A nanobody against a Daphnia globin

The surface we are looking at belongs to a globin domain-containing protein from Daphnia. Our binder, a nanobody, covers a mostly helical patch and an adjoining loop, where histidines and other polar residues lie beside alanines and leucines. Whenever we speak of a structure or an effect on binding, we mean a computed prediction, not a measurement.

Here is the target: MSHTSPNGSQLLEDLQREQPETIASSDDNPIDPVTGLSQRERDYIQQSWHHVRQDLKAAGLGFFQAFFKAHPDYQLKFKKFADVPADQLADNKSFLVHAMSVMNAVTMVVDSLDDIPKLVNELKNLGKNHGRHNIKTENFRNLTVVLVAFLESALGSQLFPEDVKQSWIKALDVVVGVVATGLPQPSPDDDAGSAM

Here is the starting nanobody: EVQLVESGGGLVQPGGSLTLSCAASGFTIRPYLMAWYRQAPGKKRELVAGIRFSGYALYMDSVKGRFTISRDNAKNSVYLQMNSLRAEDTAVYYCATNRKRPYLSYNPDGYDLWGQGTLVTVSS

This is the structural model for those sequences.
């Protein structure tokens, strides 16, 4: 095996040899080229989620109550709590596991906004895992719409003003797009429900 | 009777300090987020600060670093220490909570319990 590695010392010297004095940029809002999110948009998402993550169990309960209100048929797809009345979900262990799994996934998205290669890899895996359960892009899109509505309702207009809301919408649209790349093409037999 | 009663408002010069108190009766504040709101004449009511059971405190940017919210569950009370007061802090200050839907703690549209308010006037 013949393999030549670059000289790391030479690369470092090249980067340092002509480092002109750079005037501090007046544009301190850099845009991530993969997601199109600006630094301000990423900060808005991280700051708003910081308030929610202080009690992820309460967030999960509130989100899924909103989700099942908006999409009542989706609860039926979760075999272990399909028949659990809404006022008993908070005491159902299987539901709490799913609610926390979703909240942890949102947290992973938020925490990875400054590490885009990691985010993309995690989201592609999320798509692959849900494709084996016949979950479609529409299901993820419906979930993100409810998530934004839940955050708006939970945080209120002072903590979730329009620019914060639009930052979430923009980020979640990218998330759905990346998740979709991990989903298989639909087939005639691919309409069985599964847990989200 | 279930109620929140604010006290400690008054007239103060710019740069001055004031401590507001909120005493709860008829229920225990321990499990709830407790919040201070304010309303200046002709303006919408706005969140000032909130504090969760855990002690996690949230402040709006306009008061951060100047105001401190605290709670004393044993005395069933919440406090707002206001320092470096400015003319724009002039408002009626309200203590409030949402006992029905704790998941929506920072959104006043769902709050079921409000105090009567205490007036803070910052005037030179």
């Amino acid at each position: 095996m013949s393999h030549t590695s670059p000289n790391g010392s030479q690369l470092l010297e090249d980067l340092q040899r002509e480092q002109p004095e750079t005037i501090a940029s007046s544009d301190d809002n850099p845009i991530d080229p993969v997601t199109g999110l600006s630094q301000r948009e990423r900060d808005y998402i991280q700051q708003s989620w910081h308030h929610v993550r202080q009690d992820l169990k309460a967030a999960g309960l509130g989100f899924f109550q909103a989700f099942f209100k908006a999409h009542p048929d989706y609860q039926l797809k979760f075999k272990k709590f399909a028949d659990v009345p809404a006022d008993q979900l908070a005491d159902n262990k299987s539901f709490l596991v799913h609610a926390m799994s979703v909240m942890n996934a949102v947290t992973m998205v938020v925490d990875s906004l400054d590490d885009i290669p990691k985010l993309v890899n995690e989201l592609k895996n999320l798509g692959k895992n849900h494709g084996r359960h016949n979950i479609k892009t529409e299901n993820f899109r419906n979930l993100t719409v409810v998530l934004v509505a839940f955050l708006e309702s939970a945080l209120g207009s002072q903590l979730f003003p329009e620019d914060v809301k639009q930052s979430w919408i923009k980020a979640l649209d990218v998330v759905v797009g990346v998740v979709a790349t991990g989903l298989p093409q639909p087939s005639p037999d691919d309409d069985a429900g599964s847990a989200m | 009777e279930v109620q929140l009663v604010e006290s400690g408002g008054g007239l103060v010069q710019p740069g001055g300090s004031l401590t507001l108190s909120c005493a709860a009766s008829g229920f225990t504040i321990r499990p709830y987020l407790m919040a201070w709101y304010r309303q200046a004449p002709g303006k919408k009511r706005e969140l000032v600060a909130g504090i969760r059971f855990s002690g996690y405190a949230l402040y709006m940017d306009s008061v951060k670093g100047r105001f401190t919210i605290s709670r004393d569950n044993a005395k069933n009370s919440v406090y707002l220490q206001m320092n470096s007061l400015r003319a724009e802090d002039t408002a009626v200050y309200y203590c409030a909570t949402n006992r029905k839907r704790p998941y929506l703690s920072y959104n006043p549209d769902g709050y079921d319990l409000w105090g009567q308010g205490t007036l803070v006037t910052v005037s030179s």

We number each chain sequentially, without an antibody scheme. Each round alters the baseline, the best design so far.

We begin with Y56H in the binder's CDR2, where tyrosine rests against target H50 and Q54 and hydrogen-bonds to H51. The change yields a binder predicted to grip about as firmly as the baseline, so we keep tyrosine. Histidine retains only Q54, but the pose shifts, and new contacts from binder R52 to target D55 and binder L104 to target A59 may compensate.

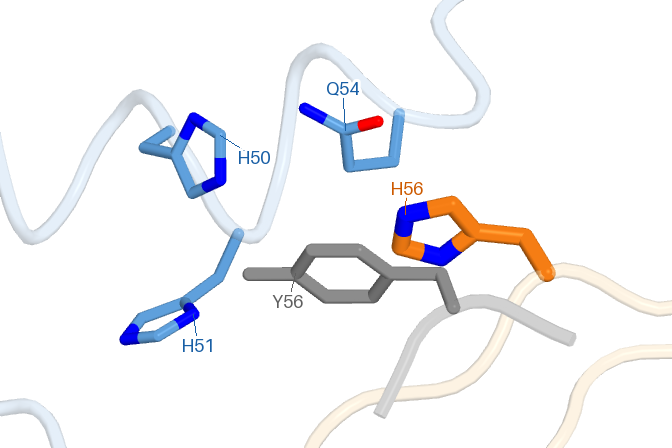
Y56H with target H50, H51 and Q54, showing the old side chain in gray, the new in orange and the target's residues in blue. These views use one predicted model apiece and draw its polar contacts as dashes; the text goes by what most predictions agree on, which may be fewer bonds.

In CDR3, Y106M replaces a tyrosine lying against target L155 and L159. Predicted binding comes out weaker. No reliable pose emerges, so we can only suspect that those leucines suit a broad ring better than a flexible chain.

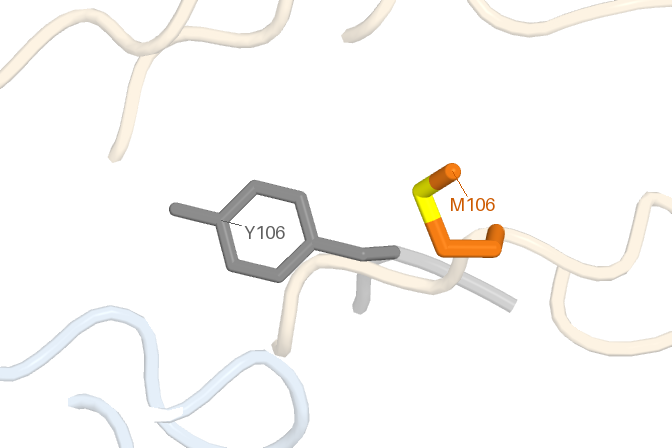
Y106M, with the old binder overlaid on the new pose.

Y56F removes the hydroxyl from the tyrosine that meets target H50, H51 and Q54. In short, the prediction is neutral, and the baseline stands. Phenylalanine touches only Q54, as histidine did, suggesting that the hydrogen bond contributes little overall.

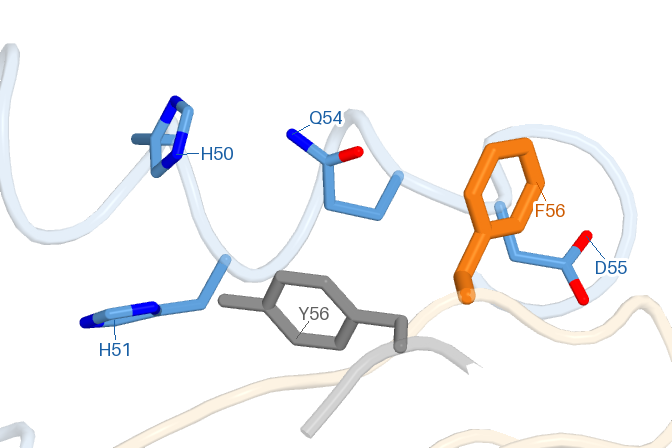
Y56F with target H50, H51, Q54 and D55.

F53S replaces a CDR2 phenylalanine that has no steady contact with the target. Placed in the baseline, it shifts predicted binding very favorably, and we carry it forward. Serine makes no steady contact either, but neighboring binder R52 now hydrogen-bonds to the backbone of target H51. Perhaps removing the bulky ring lets the loop settle.

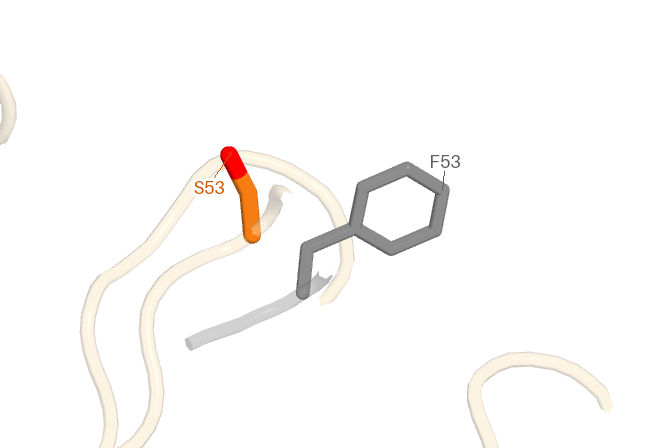
F53S in the binder's CDR2.

L104P changes a CDR3 leucine that now leans on target F150 and A154. The computed consequence for complex formation is a gain, and proline joins the baseline. It only grazes target A58, but binder Y103 picks up target A59 and F150, while binder P102 reaches target Q65. Proline restricts the backbone and may hold its neighbors in position.

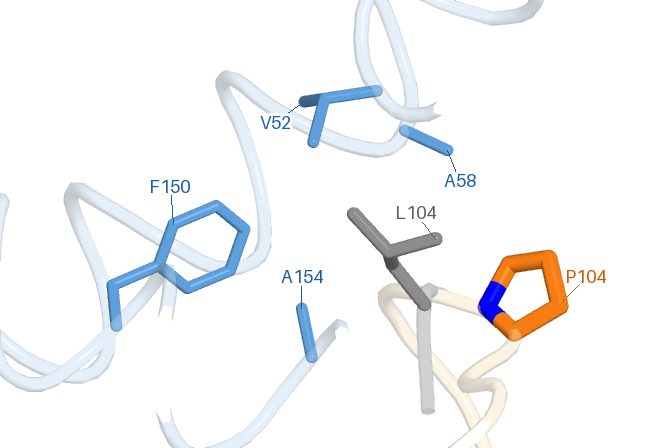
L104P with target V52, A58, F150 and A154.

G110L adds a side chain where a CDR3 glycine has no lasting target contact. This binder is predicted to be on par with the baseline, so glycine stays. Leucine just brushes target S153, probably burying too little surface to matter.

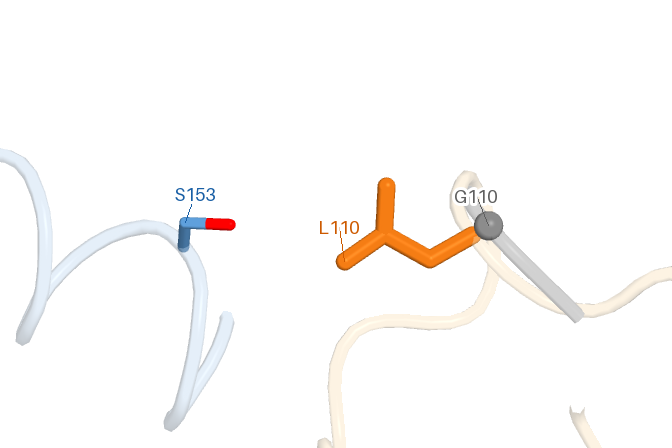
G110L with target S153.

Back in CDR2, L58S replaces a leucine touching target H51 and L159. It yields a binder expected to grip less firmly. Serine hydrogen-bonds to H51 but gives up L159. Binder M60 also loses target Q158 and L159, and binder P102 loses target Q65. The polar bond apparently cannot repay the lost packing.

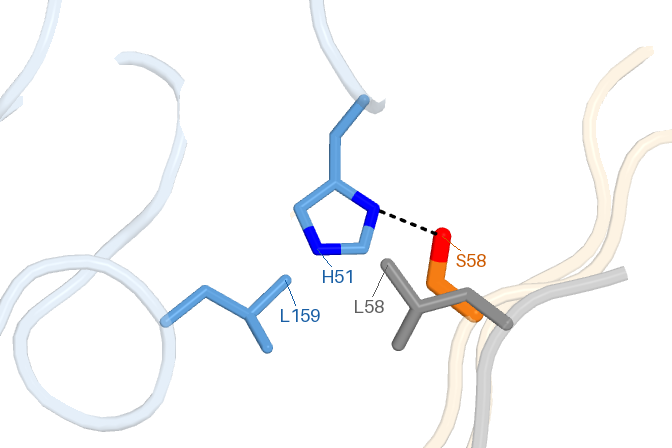
L58S with target H51 and L159.

Y103F alters the CDR3 ring nestled among target V52, A58, A59, F150 and A154. Modelled binding comes out about equal, and we retain tyrosine. Phenylalanine keeps all those partners, although binder P102 leaves target Q65. In this baseline, the ring seems to do the work.

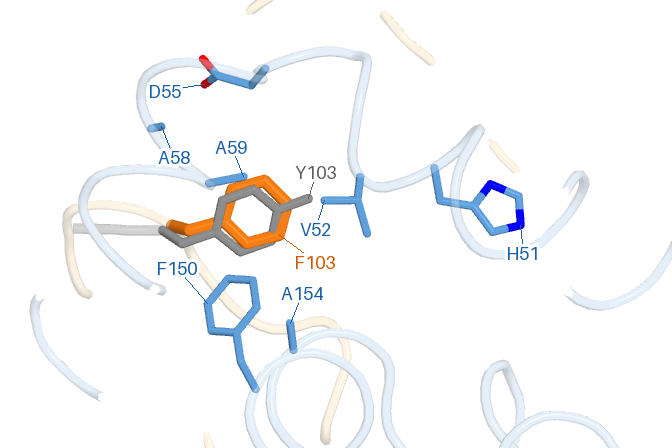
Y103F with target V52, D55, A58, A59, F150 and A154.

R101G strips the side chain from a CDR3 arginine with no steady target partner. The predicted verdict is an improvement, and we adopt it. Glycine has no partner either, yet binder S54 now hydrogen-bonds to target D55 and binder Y103 packs against that aspartate, while binder P102 loses target Q65. Glycine's backbone freedom may let the loops seat differently.

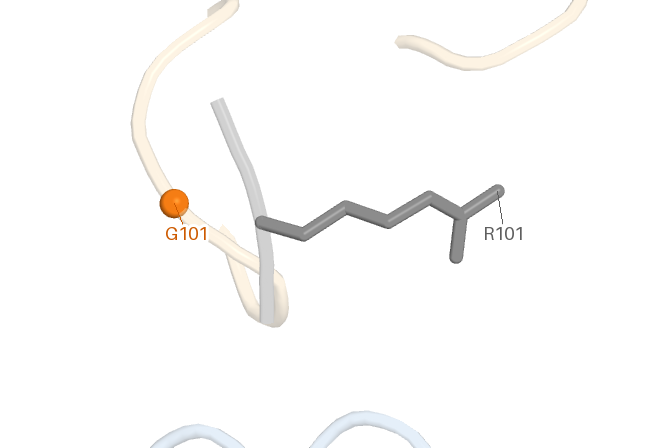
R101G in the binder's CDR3.

Y106R replaces the tyrosine that covers target L155 and L159 and now shares a backbone-to-backbone hydrogen bond with A154. In the baseline, it shifts computed binding very unfavorably. As with methionine, there is no trustworthy pose to inspect. Both changes remove the ring, and a charge beside the leucines plausibly adds to the cost.

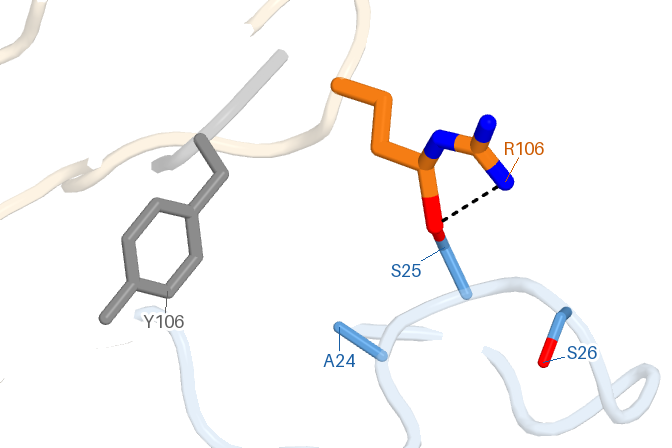
Y106R with target A24, S25 and S26, the old binder overlaid on the new pose.

We return to Y103F, now with G101 present and the tyrosine touching target D55, A58, A59, F150 and A154. The predicted consequence for the complex is a loss. Phenylalanine trades target F150 for V52, and binder S54 loses its bond to target D55. The hydroxyl may help position the ring in this arrangement, so a change that was neutral earlier need not remain so.

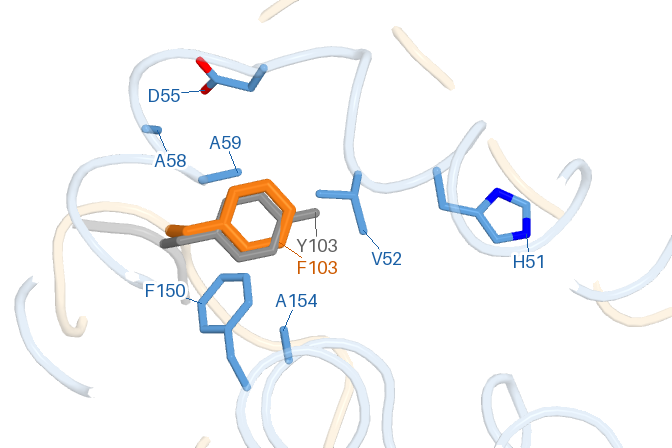
Y103F in the G101 baseline, with target V52, D55, A58, A59, F150 and A154.

S105Q lengthens a CDR3 serine that hydrogen-bonds to the backbone of target S153 and A154 and rests on A154. The prediction is a looser binder. Glutamine still touches both and bonds to S153, and binder P102 gains target G62, but binder S54 and Y103 let go of target D55. The longer side chain probably displaces the loop.

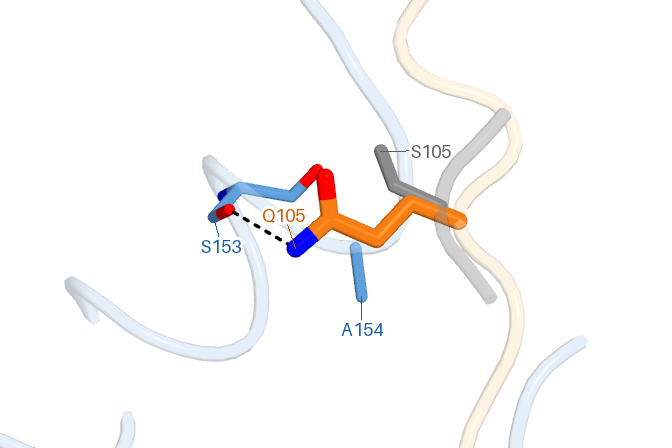
S105Q with target S153 and A154.

P102G replaces the CDR3 proline lying against target L61. This yields a binder modelled to hold less firmly. Glycine makes no steady contact. Binder Y103 gains packing and a hydrogen bond at target V52, and binder L47 reaches target L159, but binder S54 and Y103 lose target D55. Proline likely supplies both packing and useful stiffness.

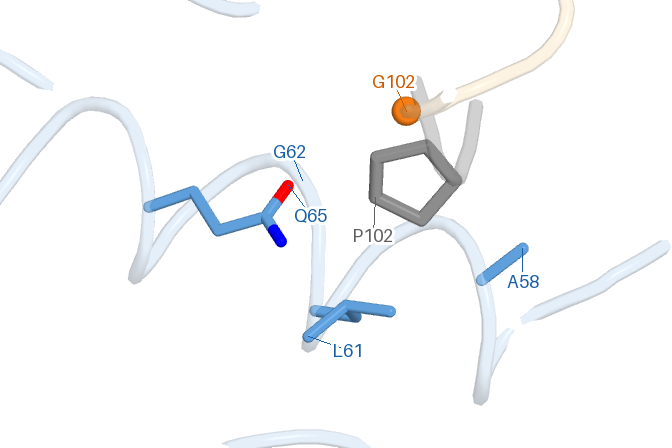
P102G with target A58, L61, G62 and Q65.

Y103K puts lysine where the ring meets target D55, A58, A59, F150 and A154. Predicted binding comes out far weaker. Lysine only skims A58, A59 and F150, and the pose shifts. Despite new contacts elsewhere, binder S54, Y56 and P102 lose target D55, H51 and L61, respectively. A slender, charged chain seems a poor filling for this largely nonpolar site.

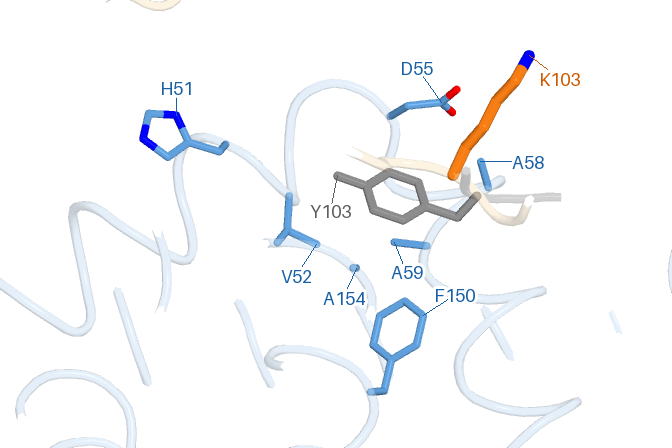
Y103K with target H51, D55, A58, A59, F150 and A154.

R52T shortens the CDR2 arginine that lies against target D55. In sum, the prediction is a large setback. Threonine has no steady contact, and binder S54 and Y103 also lose D55, although binder N107 gains target S153. Arginine's reach and positive charge may organize the interface around that aspartate.

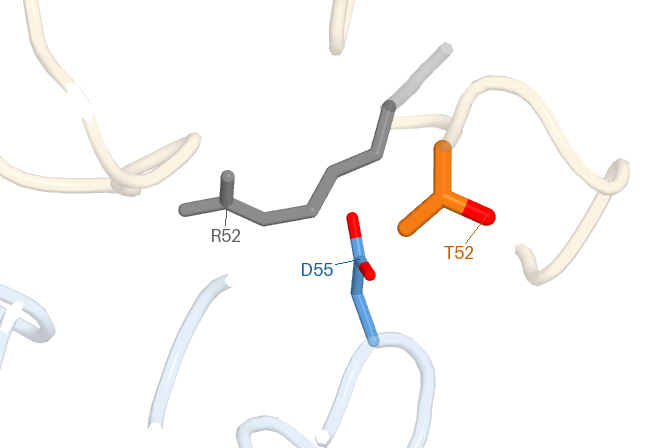
R52T with target D55.

R52Y puts an aromatic ring in place of the same arginine beside target D55. In the baseline, it moves predicted binding sharply downward. Tyrosine hydrogen-bonds to the backbone of target H51 and touches Q54, but the pose shifts, and binder S54, P102 and Y106 lose target D55, L61 and L155, respectively. Bulk alone apparently cannot stand in for arginine.

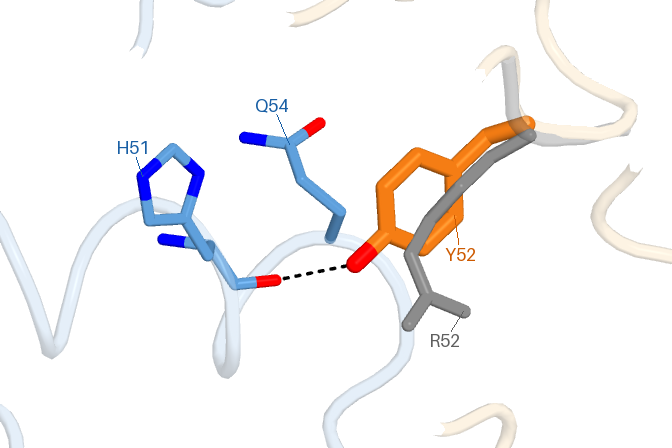
R52Y with target H51 and Q54, the old binder overlaid on the new pose.

The best design of the series carries F53S, R101G and L104P, and is predicted to bind far better than the start, with a confidently modelled interface.

Here is its sequence: EVQLVESGGGLVQPGGSLTLSCAASGFTIRPYLMAWYRQAPGKKRELVAGIRSSGYALYMDSVKGRFTISRDNAKNSVYLQMNSLRAEDTAVYYCATNRKGPYPSYNPDGYDLWGQGTLVTVSS

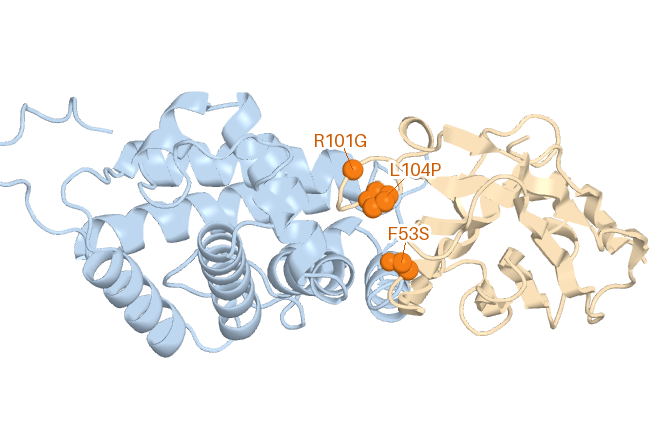
The whole final complex, with the target pale blue, the binder pale orange, and F53S, R101G and L104P as orange spheres.

So what does this target want? The predictions favor aromatic rings on its nonpolar patches: binder Y103 against target A58, A59, F150 and A154, and binder Y106 against target L155 and L159. They also favor nonpolar packing from binder L58 and P102, arginine at binder position 52 beside target D55, and a small hydrogen-bonding serine at binder position 105. Binder position 56 is more tolerant, accepting other rings in the starting design.

Around those contacts, the predictions prefer binder S53, G101 and P104, which seem to act through loop shape. They advise against charged chains in place of the CDR3 rings, against a bulky ring at binder position 53, and against trading packing for a new hydrogen bond.